# Mutational analysis of a minibinder against ribosomal protein uL24

The target is uL24, a protein of the large ribosomal subunit, from an unclassified member of Candidatus Hydrogenedentes. Its site spans several strands and neighboring loops, where hydrophobic side chains lie alongside lysines and arginines.

Target sequence, possibly a single domain of the protein: MYIRKKDIVVVTRGRYKGRRGRVLEVYTKKNTLLVEGVNIRKHHTKPGRKSQSGGIIEREAPIHISNVMGWCANVNAPSKILMKKLSDGSRVRIWKVTGETVD

Starting minibinder, 67 residues: GEEEEEKLEAIKKIFRRIAEEGGREELLEYIRIFIEVYRDAEEYEIAKRIFEIALEVFEELREEEQQ

Modelled complex:
């Protein structure tokens, strides 16, 4: 699966299914990623020199790549992303459903 | 509107391309995922329309096989 940082994806399984968002980070060794606005978890911060009291912060937690699919905005449809080798030997990512270049 | 019709036609072309490249089984799996995404997003009217388009594509494919 050729999902990269800044791609738009849609969650296809689990608690957040149907949500669309921009990929914030990809963790290839664990096959997980962070999606903006998805899987928000609360974390308790400890008091420190910059903060006299702890607080609660919210941030995205990783979700597994098997639970997302690319989102092709040109046709408003989910799509796998494939690797295509061009005639000049370079490689580009393409939308499976349209054949058009991602990015 | 005209823009909505163009997007629906694009979806139909996507379905036909998938069927031509990967066969009916691949198309069925894609349609299931496509519908699940919109149903899961609680966009039930779009999911219904996608299902209707899928039925049109399967009927067209059946007619082509008879030729």
């Amino acid at each position: 699966m050729y999902i990269r940082k800044k791609d738009i994806v849609v969650v296809t399984r689990g608690r957040y299914k149907g949500r669309r968002g921009r990929v914030l980070e990809v963790y290839t060794k664990k096959n997980t990623l962070l999606v903006e606005g998805v899987n928000i978890r609360k974390h308790h911060t400890k008091p420190g020199r910059k903060s006299q009291s702890g607080g609660i912060i919210e941030r995205e937690a990783p979700i597994h790549i098997s639970n997302v699919m690319g989102w092709c905005a040109n046709v408003n449809a989910p799509s796998k992303i494939l690797m295509k080798k061009l005639s000049d030997g370079s490689r580009v990512r393409i939308w499976k459903v349209t054949g058009e270049t991602v990015d | 509107g005209e823009e909505e019709e163009e997007k629906l036609e694009a979806i139909k072309k996507i379905f036909r391309r998938i069927a031509e490249e990967g066969g009916r089984e691949e198309l069925l799996e894609y349609i299931r995922i496509f519908i699940e995404v919109y149903r899961d997003a609680e966009e039930y009217e779009i999911a219904k329309r996608i299902f209707e388009i899928a039925l049109e594509v399967f009927e067209e494919l059946r007619e082509e096989e008879q030729q």

All structures and outcomes below are computational predictions from a structural model, plausible but not measured by experiment. Initially, binder I14 on helix 1 rests against target V75 and V97. From helix 2, binder Y30, I33, F34, V37 and Y38 cover target residues including V10, M69, W71, A77 and P78, while binder E26, D40 and loop residue E43 form salt bridges.

1. Y30Q, in helix 2, scores below the starting design. The tyrosine lies against target P78 and V97 and hydrogen-bonds to the P78 backbone, whereas the mutant cannot be placed reliably. Glutamine can also donate a hydrogen bond, so the ring's surface or reach is probably what is missed.

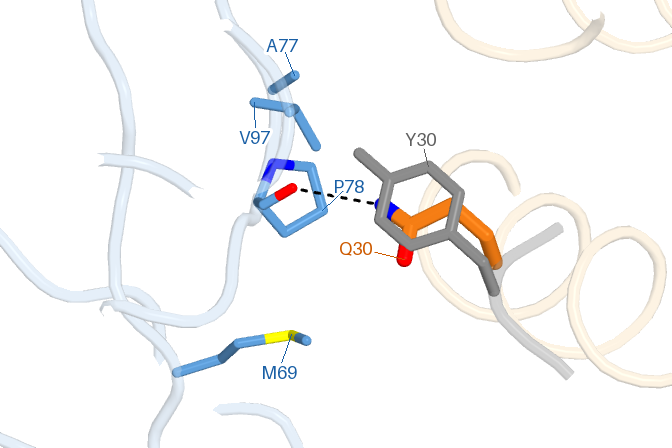
Y30Q near target M69, A77, P78 and V97, with the old side chain gray, the new one orange and target residues blue. Dashes in these pictures mark polar contacts in a single prediction; the discussion ignores those that don't recur across predictions.

2. R17K/G22D, in helix 1, gives much higher predicted affinity and becomes the current lead. Binder residue 17 exchanges a hydrogen bond to the target T98 backbone for contact with target V97. Binder D22 forms a salt bridge with target K96, which binder E26 relinquishes, and binder Y30, I33 and F34 gain packing contacts. An acid suits this lysine, but neither mutation can be credited alone.

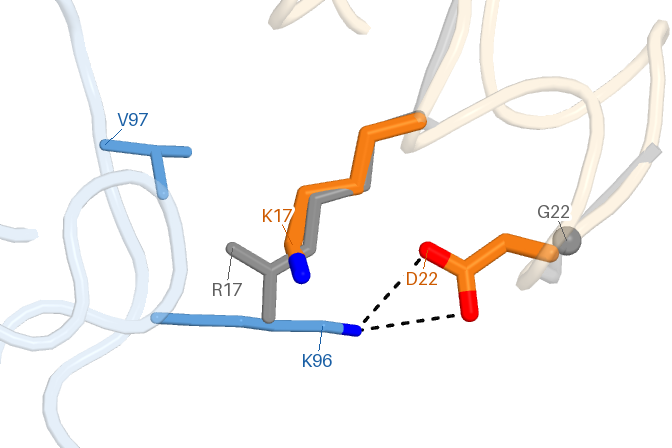
R17K/G22D beside target K96 and V97, with the old binder superposed on the new pose.

3. E29V, in helix 2, is disfavored by the calculation. The glutamate only grazes target T12, and valine finds no lasting partner. Binder F34 and D40 also lose packing against target N76 and R19, respectively, so the cost may be indirect, or may reflect removing an acid near a basic surface.

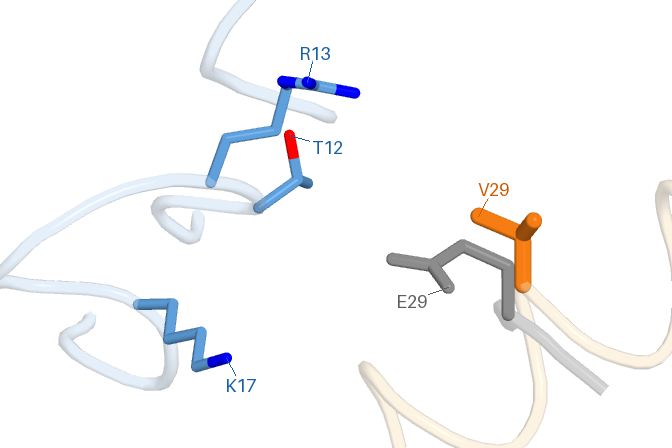
E29V with target T12, R13 and K17.

4. With E26G, predicted affinity is lower than for the current lead. A marginal contact with target K80 disappears, and binder I33 parts from target V10. Glycine may destabilize helix 2, besides removing a charge complementary to the lysine.

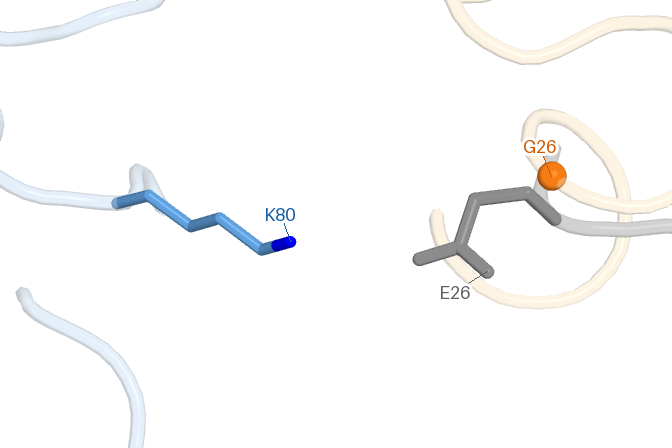
E26G beside target K80.

5. V37Y scores far below the current lead. This helix 2 valine nestles among target V10, G18, R20 and W71, and the mutant has no dependable binding mode. The space is probably too tight for an aromatic ring.

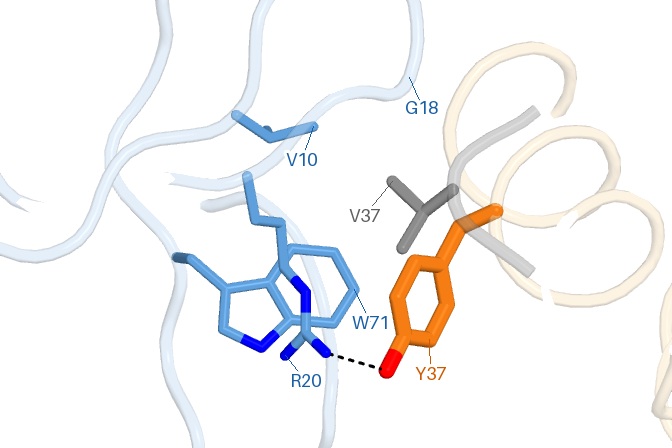
V37Y among target V10, G18, R20 and W71.

6. I14L leaves predicted affinity essentially unchanged and is not retained. Leucine keeps the helix 1 contact with target V97 but loses target V75. Binder I33 gains target M69, while binder Y38 releases target W71 and N76. An aliphatic residue of equal size appears tolerable despite this rearrangement.

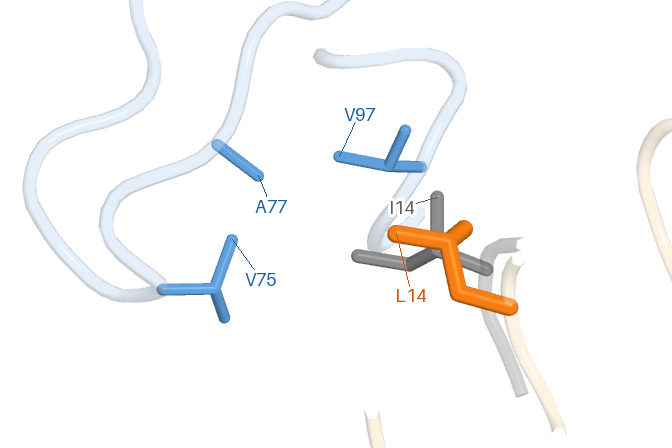
I14L with target V75, A77 and V97.

7. Y30V/E36Q, with both mutations in helix 2, is strongly disfavored by the calculation. In the current lead, the tyrosine contacts target M69 and P78 and bonds to the latter's backbone, while the glutamate leans on target K17. The mutant yields no trustworthy complex. Its resemblance to Y30Q implicates the missing tyrosine, although E36Q may contribute.

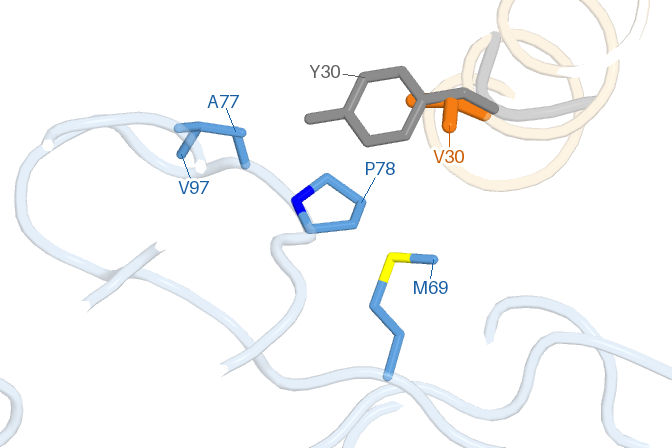
Y30V near target M69, A77, P78 and V97, with the mutant superposed on the earlier design's pose.

8. F34L is favored by the calculation and becomes the current lead. Phenylalanine lies over target N76, A77 and P78, whereas leucine meets target W71. On helix 1, binder K7 and A10 gain contacts with target N74 and V75, respectively, although binder D22 loses its salt bridge. The smaller helix 2 side chain may let both helices settle more comfortably.

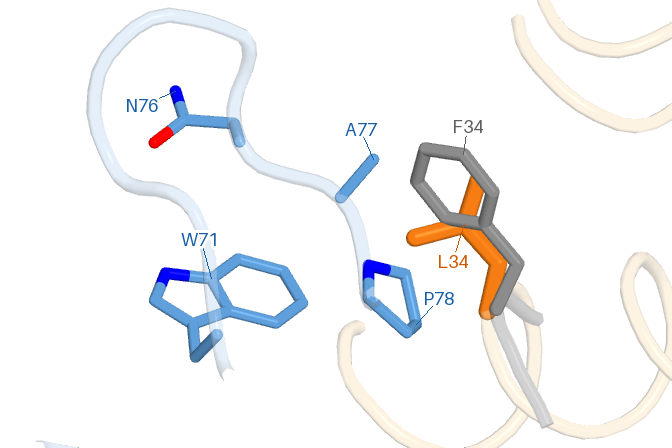
F34L with target W71, N76, A77 and P78.

9. For A41Y, in helix 2, predicted affinity is much lower than for the current lead. Alanine just brushes target R20, while tyrosine presses against it and hydrogen-bonds to its backbone. These added contacts do not explain the outcome, though the bulk may impose strain.

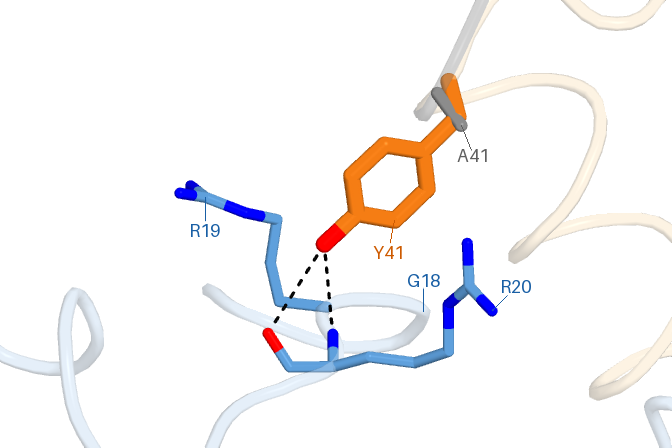
A41Y beside target G18, R19 and R20.

10. K7Q, in helix 1, scores about level with the current lead and is set aside. Lysine bonds to the target A73 backbone and runs along target N74, V75 and N76; glutamine merely skims the last two. Either these contacts contribute little, or gains elsewhere, including the restored bridge from binder D22 to target K96, offset their loss.

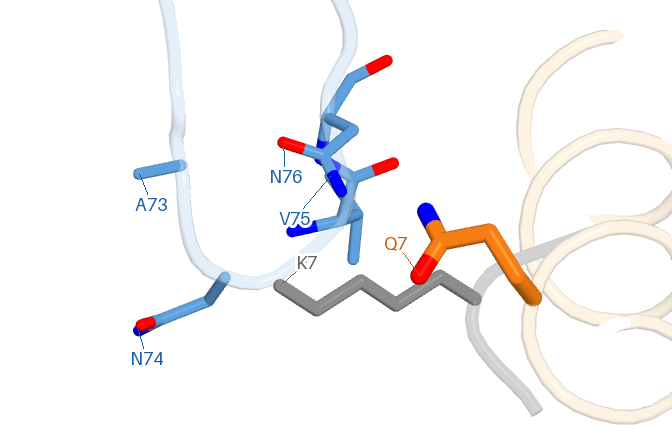
K7Q alongside target A73, N74, V75 and N76.

11. I14M is strongly disfavored by the calculation. Methionine retains target V97 but trades target V75 for A77, and binder K7 lets go of the target loop from A73 to V75. Since leucine also loses V75, and K7Q sheds loop contacts without penalty, these losses are an incomplete explanation. A compact, branched side chain may fit better than a long, flexible one.

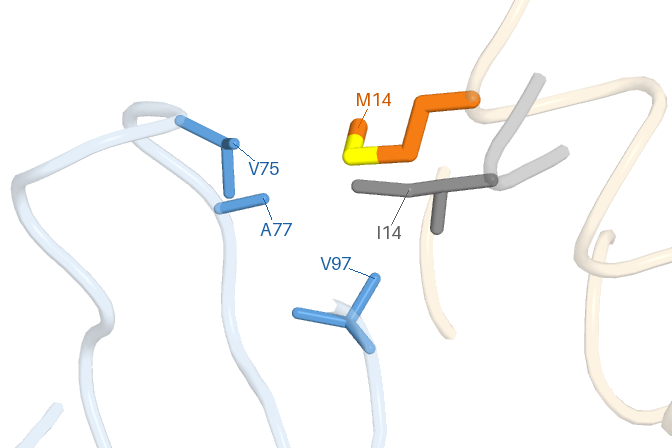
I14M with target V75, A77 and V97.

12. The double mutant I14Y/Y30F scores far below the current lead. Binder Y14 still reaches target V75 and V97, but binder K7 again loses its loop contacts. Binder F30 touches target A77 and P78 yet lacks the hydroxyl that bonds to the P78 backbone. Crowding at position 14 and the missing bond are both plausible causes and cannot be separated here.

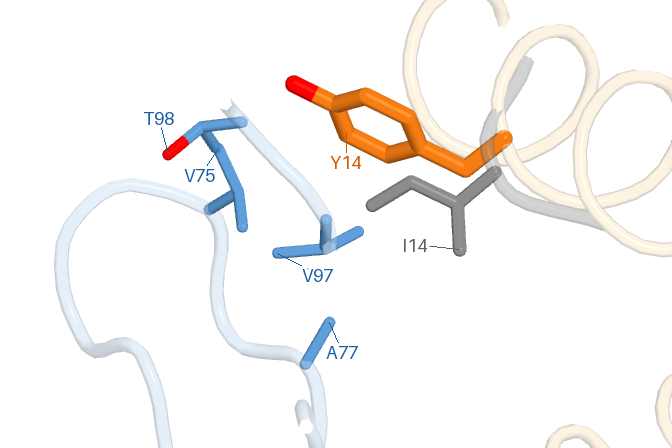
I14Y near target V75, A77, V97 and T98.

13. E4R makes no appreciable difference to predicted affinity, and the current lead stands. Neither residue at this helix 1 position engages the target consistently, which probably explains why charge reversal is tolerated.

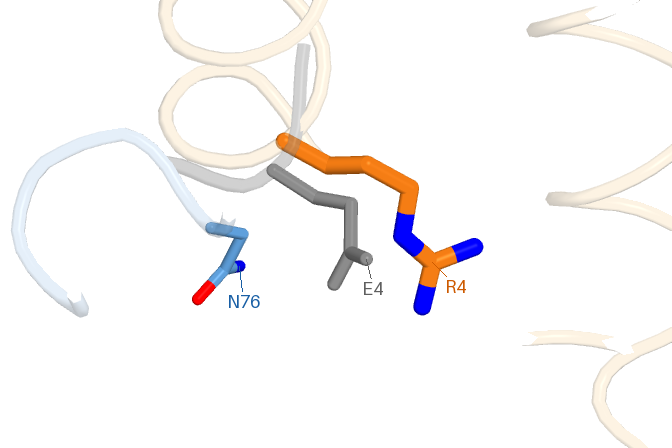
E4R shown with target N76.

14. V37A scores above the current lead and replaces it. Alanine preserves contact with target G18 and W71, and its backbone now hydrogen-bonds to target R20. Binder I33 regains target V10, and binder L34 adds target A77 and P78. Together with V37Y, this suggests that a small side chain lets helix 2 approach the strands more closely.

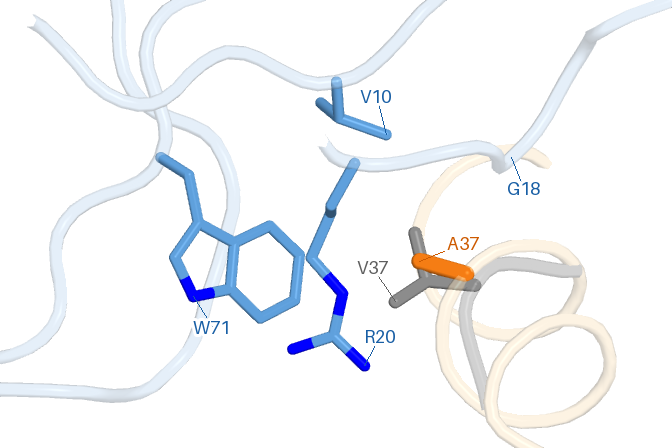
V37A among target V10, G18, R20 and W71.

15. With E36R, in helix 2, predicted affinity is about the same, and the mutation is not kept. Glutamate makes only glancing contact with target K17 and G18, while arginine lies against that lysine. Repulsion between the positive charges may cancel the added packing.

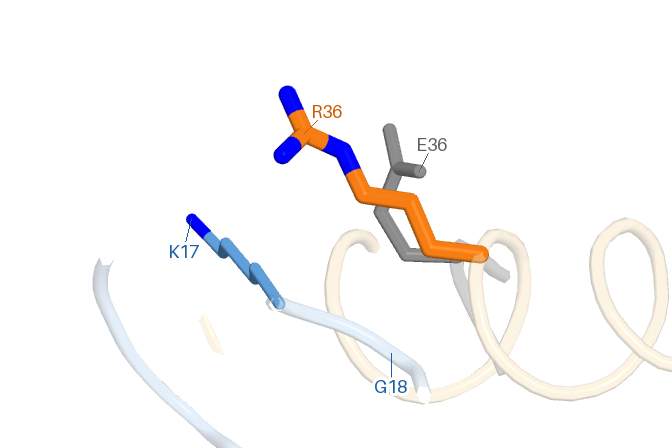
E36R beside target K17 and G18.

16. E36R/D40E, in helix 2, scores on a par with the current lead and is not adopted. Here the arginine contacts target K17 and G18 and bonds to the lysine's backbone. Binder E40 keeps the aspartate's contact with target G18 and salt bridge with target R19, but loses its packing against R19. In this pairing, either acid seems adequate.

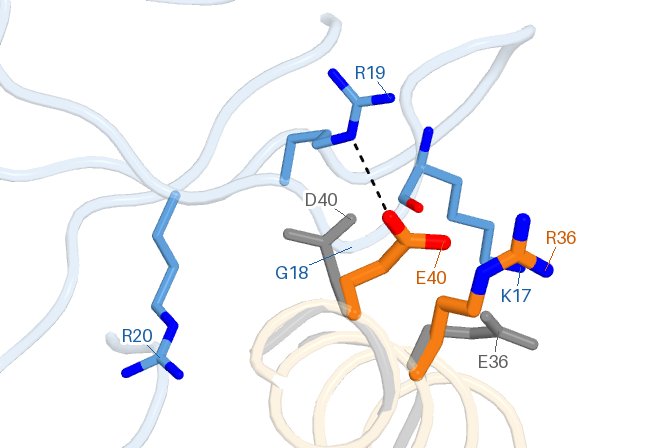
E36R/D40E with target K17, G18, R19 and R20.

The best design overall is mutant 14, which carries R17K/G22D/F34L/V37A. Its predicted affinity is much higher than that of the starting design, and its interface is modelled with confidence.

Final sequence: GEEEEEKLEAIKKIFRKIAEEDGREELLEYIRILIEAYRDAEEYEIAKRIFEIALEVFEELREEEQQ

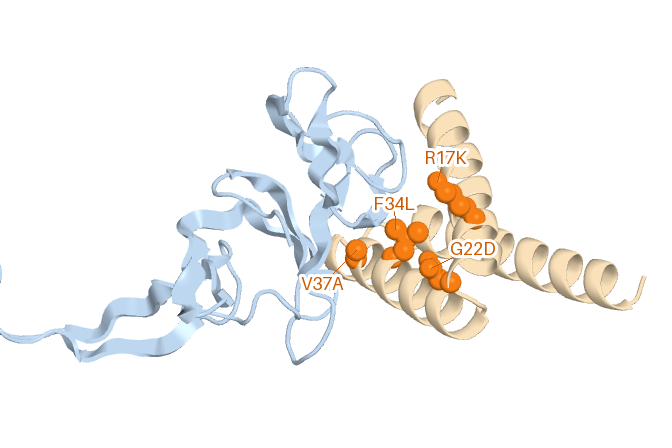
The final complex, with the target pale blue, the binder pale orange and side chains that differ from the start as orange spheres.

The predictions favor a closely fitted hydrophobic face on helix 2. Its binder residues are a tyrosine at 30, bonding to the target P78 backbone; leucine in preference to phenylalanine at 34; and a small alanine at 37 against target G18 and W71. Binder I33 and Y38 complete this face, though neither is varied. On helix 1, position 14 favors a branched aliphatic residue near target V75 and V97, with binder K7, A10 and I11 making further contacts.

Around this core, acids appear to suit the basic target: binder E29 pairs with target K17, and binder D40 with target R19. Binder positions 4, 7 and 36 tolerate the single replacements tried. The calculations argue against bulky aromatics at 37 or 41, methionine at 14, glycine at 26, valine at 29 and loss of the tyrosine at 30, even where such a mutant adds contacts.